# Side-chain replacements in a minibinder against methylmalonyl-CoA epimerase

## The starting design

The starting design is a helical minibinder of 92 residues, set against methylmalonyl-CoA epimerase.

Target sequence: MITGLDHVAIAVKNLEETVRLYETVLGLKAERIEPFPPQKVKVAIFRLGETKIELISPMSPESTVARFLEKRGEGLHHIAIQVDNLEETLEILKAKGVKLVDEKPRLGVEGVKVAFIHPKSMSGVLVELCQKH

Starting binder: MSMMYRYYLVAMEDFGVRPSRASRQFLRVYRQYRRIYRRQQRLPPGSPRYEELQEQLDELEEQLVPFAEQIHEEFYEQNGVPDGLARYYNNN

The predicted pose of the binder on its target:
């Protein structure tokens, strides 16, 4: 069951510079920039009520975010939708013939369980399903 | 709480990654990080002592990175879950 929109993730080349830009333009304060080595990215979060904007930048050229930037430049990387039961949701989607990037849950940013739906099943949009504790 | 520590907790508690040299070293360094962080929070932001402690926190965070990477590798070895995003971006 979908329970909300968790975040919008934006891939950027210079995280510190973009944080300052967003703080100036939006009048918001980002949480501190933190490394997330499992995905080889740095992350900055702007909390907006019940949802977030996540700015992400690669820490190394092996990051999938680095490949995104090479192919598409800076911009919207994915949206993340909260679900109450990720395993159940994945089984329902598989039964509907939805193409998944992740057929089983994996660990995502902030230590939540996540799985990505393939963009071909979502009109070209990379969609993350996430389950919070 | 840092993103790396939340990752450590979920990997160990929810996905059952077994304790290892890397996970024990991660926790040892993180406890030092927490101790310094707590002292820093008692100080005015921007003060000289606050900034001195921030430099120490930055150094400890750098030490955590390779351990977090190793825990991530152990997660995939023990759980058999391939990295779907890496495959996706290699093919797209």
């Amino acid at each position: 069951m979908i329970t909300g929109l968790d975040h919008v993730a934006i891939a950027v080349k210079n995280l510190e510079e973009t944080v300052r830009l967003y703080e100036t333009v939006l009048g918001l304060k980002a949480e501190r920039i933190e490394p997330f080595p499992p995905q080889k990215v740095k992350v900055a979060i702007f909390r907006l009520g019940e949802t977030k904007i996540e700015l992400i930048s690669p820490m190394s050229p092996e990051s999938t975010v680095a490949r995104f930037l090479e192919k598409r430049g800076e911009g919207l990387h994915h949206i993340a939708i909260q679900v109450d039961n990720l395993e159940e949701t994945l089984e329902i989607l598989k039964a509907k013939g939805v193409k998944l990037v992740d057929e089983k849950p994996r660990l995502g940013v902030e230590g939540v369980k996540v799985a990505f739906i393939h963009p071909k099943s979502m009109s070209g949009v990379l969609v993350e399903l996430c389950q919070k504790h | 709480m840092s993103m790396m520590y939340r990752y450590y907790l979920v990997a160990m508690e929810d996905f059952g990654v077994r304790p290892s040299r890397a996970s024990r070293q991660f926790l040892r360094v993180y406890r030092q990080y927490r101790r310094i962080y707590r002292r820093q929070q008692r100080l005015p932001p921007g003060s000289p002592r606050y900034e001195e402690l921030q430099e120490q926190l930055d150094e400890l965070e750098e030490q955590l990175v390779p351990f977090a990477e190793q825990i991530h590798e152990e997660f995939y070895e023990q759980n058999g879950v391939p990295d779907g995003l890496a495959r996706y971006y290699n093919n797209n």

All structures and binding effects here are computed predictions, not experimental measurements.

Binder helix 1 lies across the target stretches E34 to P38 and P105 to K113. Helix 3 meets target prolines P35, P37 and P38, and its E61 forms a salt bridge with target R32. Helix 4 reaches a further patch that includes target R67, F68, V101 and F116. Each variant is made from the best design so far, called the parent.

## Variant 1: R87->Q

Predicted binding to the target, given R87->Q, stays about level. On helix 4, R87 only grazes target V101, and glutamine makes no lasting contact, so the arginine seems to contribute little. The starting design remains the parent.

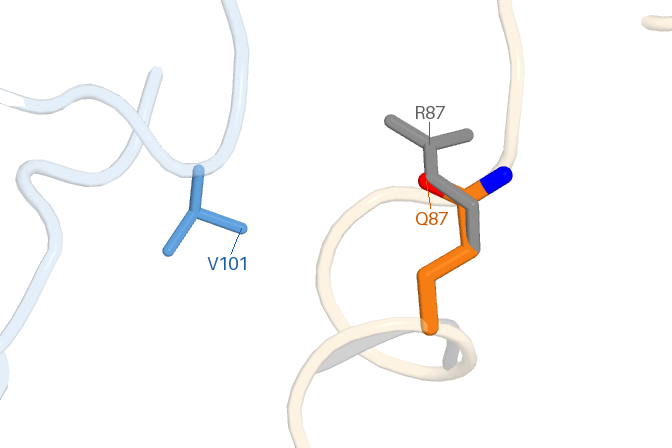
R87->Q beside target V101, with the old side chain gray, the new one orange and the target blue. Dashes in these pictures mark polar contacts in a single prediction; the text goes by what most predictions agree on, which may be fewer bonds.

## Variant 2: Y33->Q

Once Y33->Q is in the sequence, affinity is expected to be lower. Y33, on helix 2, just brushes target R32, and the glutamine cannot be placed reliably. So faint a contact does not explain the loss. Tyrosine stays.

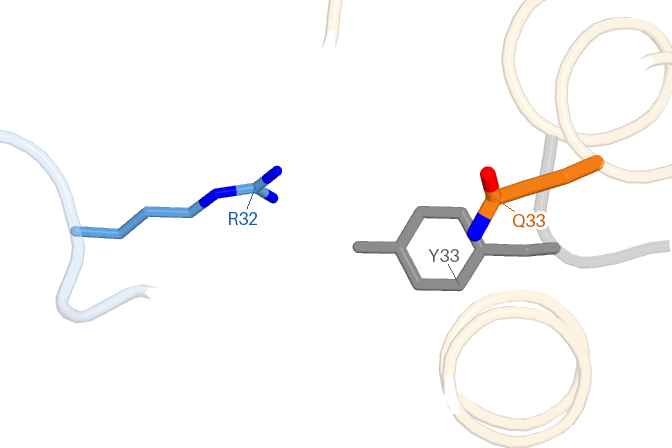
Y33->Q with target R32.

## Variant 3: Y7->M

The modelled grip of the Y7->M variant on the target tightens. Like tyrosine, methionine at this helix 1 position rests against target F36, P38 and L107. Binder M4 and V65 also gain contact with target P35, and binder A11 with target L107. A flexible side chain without a hydroxyl may suit this nonpolar patch better. This variant becomes the parent.

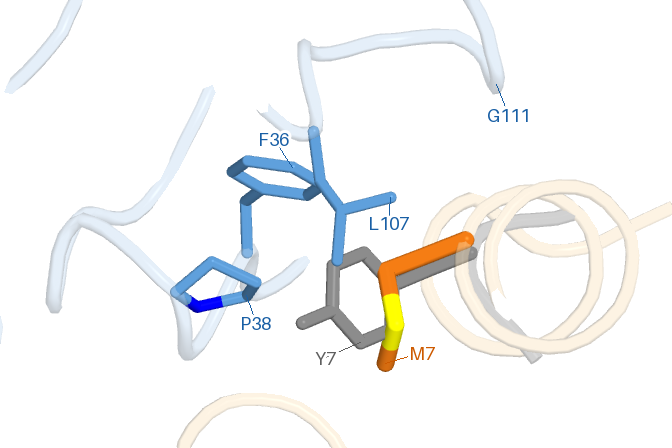
Y7->M among target F36, P38, L107 and G111.

## Variant 4: R6->Q

R6->Q, when placed in the parent, leaves predicted binding about where it was. Both side chains lie against target E110 from helix 1. The arginine makes no salt bridge there, which may be why its charge is dispensable. The parent keeps R6.

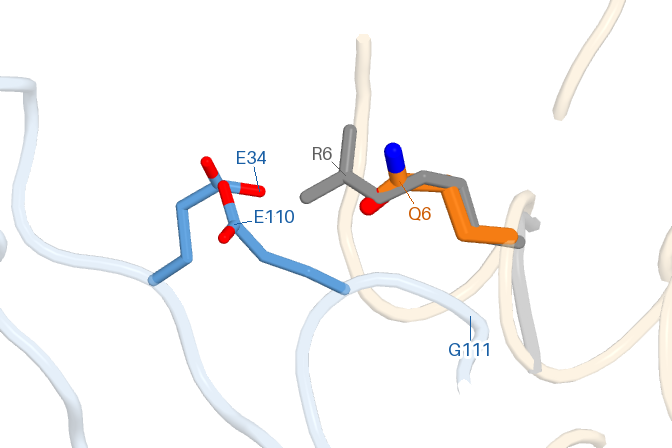
R6->Q near target E34, E110 and G111.

## Variant 5: E61->Q

The computed outcome of E61->Q is a loss of binding. Glutamine preserves this helix 3 contact with target P35 but gives up the salt bridge to target R32. Binder V65 and L85 also lose touch with target M59 and R106, respectively. Since the two side chains are similar in size, the missing charge is the likely cause. E61 stays.

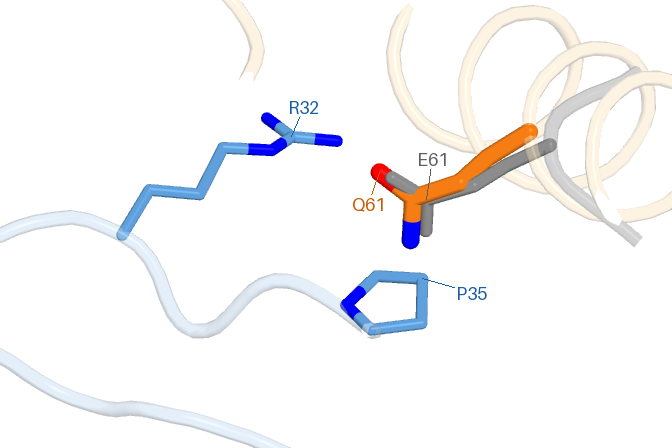
E61->Q with target R32 and P35.

## Variant 6: V81->M

Against the parent, the V81->M variant roughly ties on predicted affinity. Either loop residue leans on target K104, so the extra length finds no new partner. Elsewhere, binder R6 comes near the like charge of target R47. The replacement is not kept.

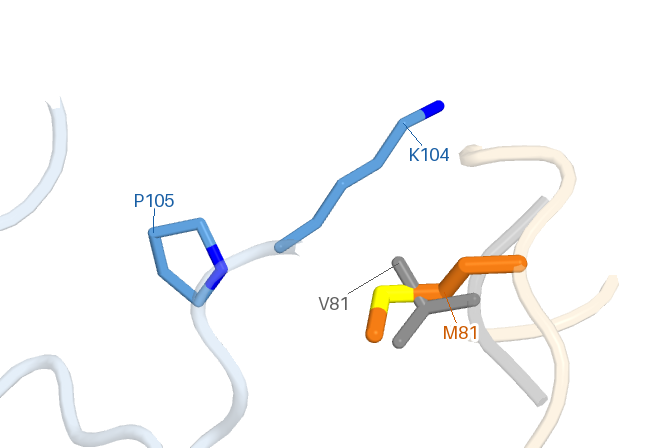
V81->M beside target K104 and P105.

## Variant 7: A11->Y

With A11->Y, predicted binding rises. This helix 1 position still meets target L107, and the ring plausibly covers more of the leucine than a methyl group can. Other contacts shift too: binder D14 gains target K113, while binder M3 trades target V43 and I45 for F36. Y11 joins M7 in the parent.

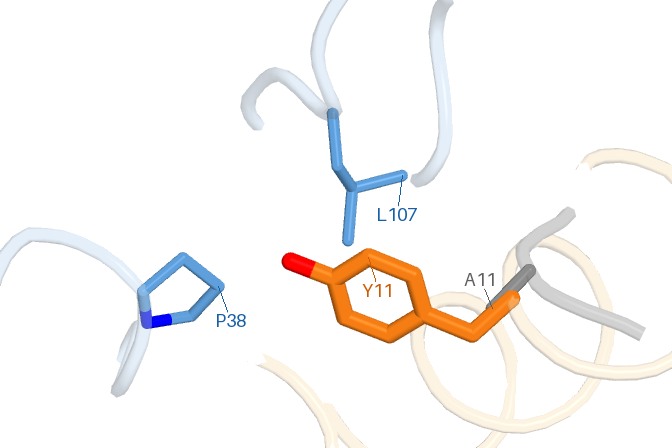
A11->Y with target P38 and L107.

## Variant 8: V65->Q

Once V65->Q is in place, computed affinity is lower. Valine on helix 3 sits against target P35 and P37, whereas glutamine only skims them and target M59. A polar amide is probably a poor match for the nonpolar proline rings. V65 stays.

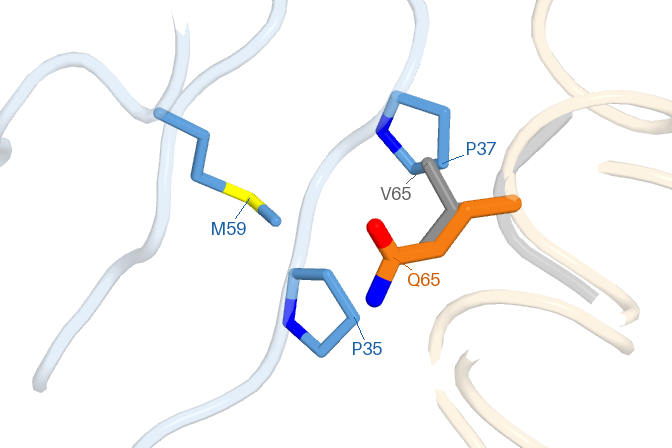
V65->Q near target P35, P37 and M59.

## Variant 9: N90->D

The predicted grip of the N90->D variant neither tightens nor loosens appreciably. On helix 4, a hydrogen bond to target R67 becomes a salt bridge. The cost of drawing charged groups out of water may offset the added attraction. The parent keeps N90.

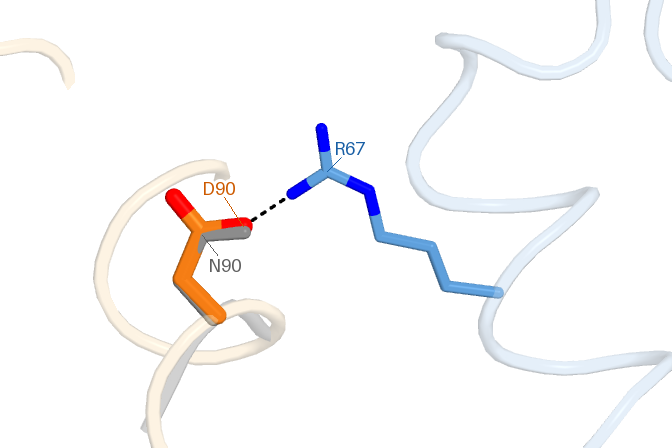
N90->D with target R67.

## Variant 10: H72->Q

H72->Q, when placed in the parent, shifts modelled binding unfavorably. Both residues touch target P38 from helix 3, but binder D14 loses target K113 and binder E69 loses target P37. The flat histidine ring may seat this region better than an amide does. H72 stays.

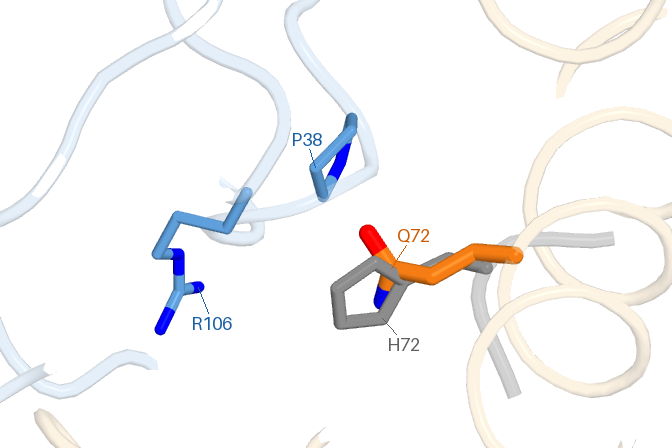
H72->Q beside target P38 and R106.

## Variant 11: F15->A

The predicted outcome of F15->A is a loss of binding. From helix 1, phenylalanine spans target P105, R106, L107 and K113. Alanine holds none of them steadily, and binder D14 also loses target K113. The patch appears to need a large side chain, and F15 stays.

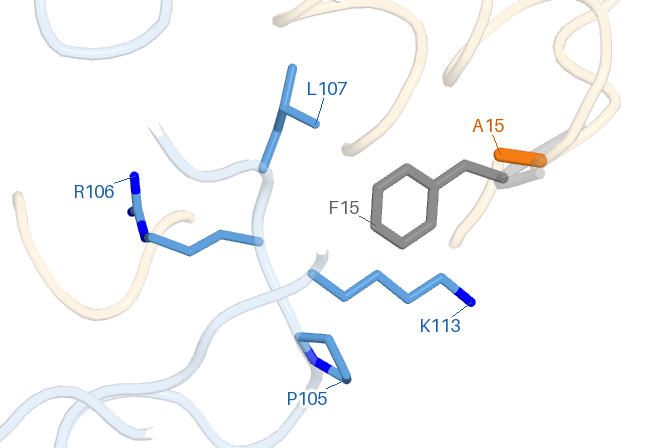
F15->A with target P105, R106, L107 and K113.

## Variant 12: V65->I

Against the parent, the V65->I variant about ties on computed affinity. Isoleucine keeps target P35 and P37 and adds target M59, without clear benefit. Taken with V65->Q, this suggests that nonpolar character matters more here than reach. The parent is unchanged.

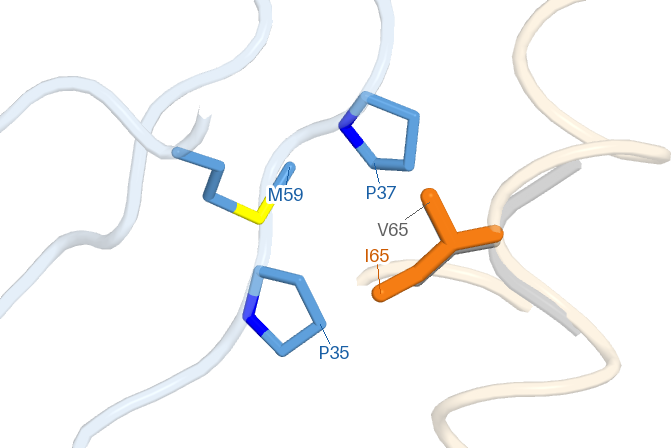
V65->I near target P35, P37 and M59.

## Variant 13: M4->K

Predicted binding, given M4->K, drops sharply. Methionine on helix 1 covers target P35 and P37, while the lysine has no dependable modelled position. Burying a charge against the prolines could be costly, though no contacts confirm this. M4 stays.

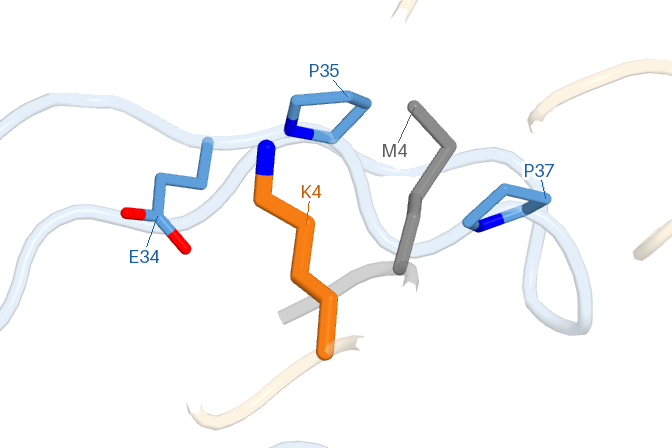
M4->K with target E34, P35 and P37.

## Variant 14: N79->Q

Once N79->Q is in the sequence, affinity is predicted to be higher. Asparagine on helix 3 has no stable target contact. Glutamine, one methylene longer, just reaches target K104, and binder Y11 picks up target P38. These small changes explain the gain only in part. Q79 is carried forward with M7 and Y11.

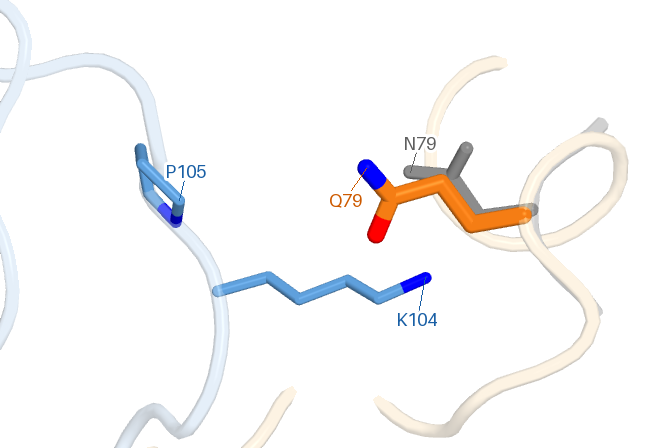
N79->Q beside target K104 and P105.

## Variant 15: M7->F

The computed grip of the M7->F variant tightens. Phenylalanine keeps target F36, P37 and L107, gives up P38, and adds V109 and G111, although binder M3 and M4 shed some contacts. Since methionine outdid tyrosine earlier, the tyrosine's drawback may have been its hydroxyl rather than its ring, though the two aromatics are never compared in the same parent. F7 is carried forward.

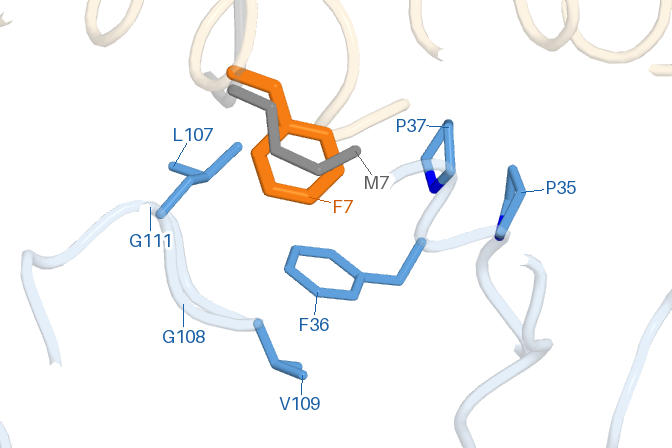
M7->F among target F36, P37, L107, V109 and G111.

## Variant 16: F7->Q

F7->Q, when placed in the parent, shifts predicted binding very unfavorably. Glutamine still touches target F36 and L107 and hydrogen-bonds to the backbone of target V109, but it loses P37 and G111. The hydrogen bond apparently cannot make up for the ring's nonpolar surface. F7 stays.

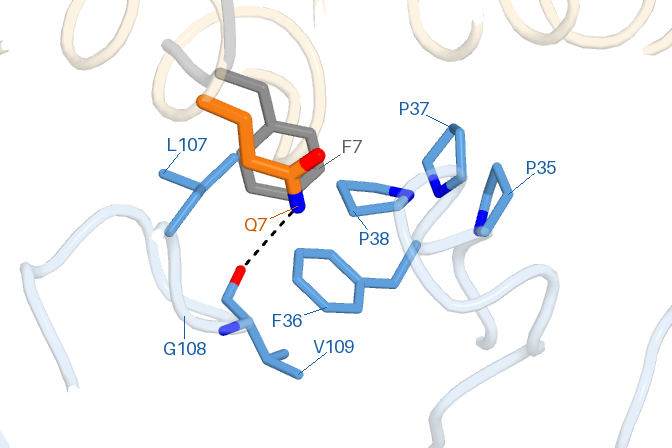
F7->Q among target F36, P37, L107 and V109.

## The final design

The best design is variant 15, which carries Y7->F (by way of methionine), A11->Y and N79->Q. Its predicted binding is far better than that of the starting design, and its interface is modelled with confidence.

Final binder: MSMMYRFYLVYMEDFGVRPSRASRQFLRVYRQYRRIYRRQQRLPPGSPRYEELQEQLDELEEQLVPFAEQIHEEFYEQQGVPDGLARYYNNN

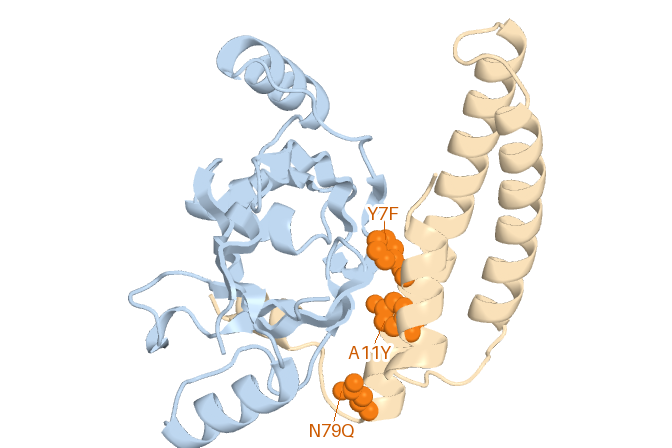
The final complex, with the target pale blue, the binder pale orange and the side chains that differ from the start as orange spheres.

## What this target wants from a binder

The predictions favor a nonpolar face on helix 1: M4 against target P37, F7 between target F36 and L107, and aromatic Y11 and F15 over target L107. On helix 3 they favor a negative charge at 61 for target R32, valine or isoleucine at 65 for target P35 and P37, and histidine over glutamine at 72 for target P38. Glutamine is preferred to asparagine at 79, for less certain reasons.

Binder L85, Y88 and Y89 seat helix 4 in the final model, and binder Y76 and D83 make polar contacts with target R106, but none of these positions is tested. The replacements tried at binder positions 6, 81, 87 and 90 make little predicted difference.

Above all, the predictions disfavor lysine at binder position 4 and glutamine at 7. They also weigh against glutamine at 33 or 65, neutralizing E61 and trimming F15 to alanine.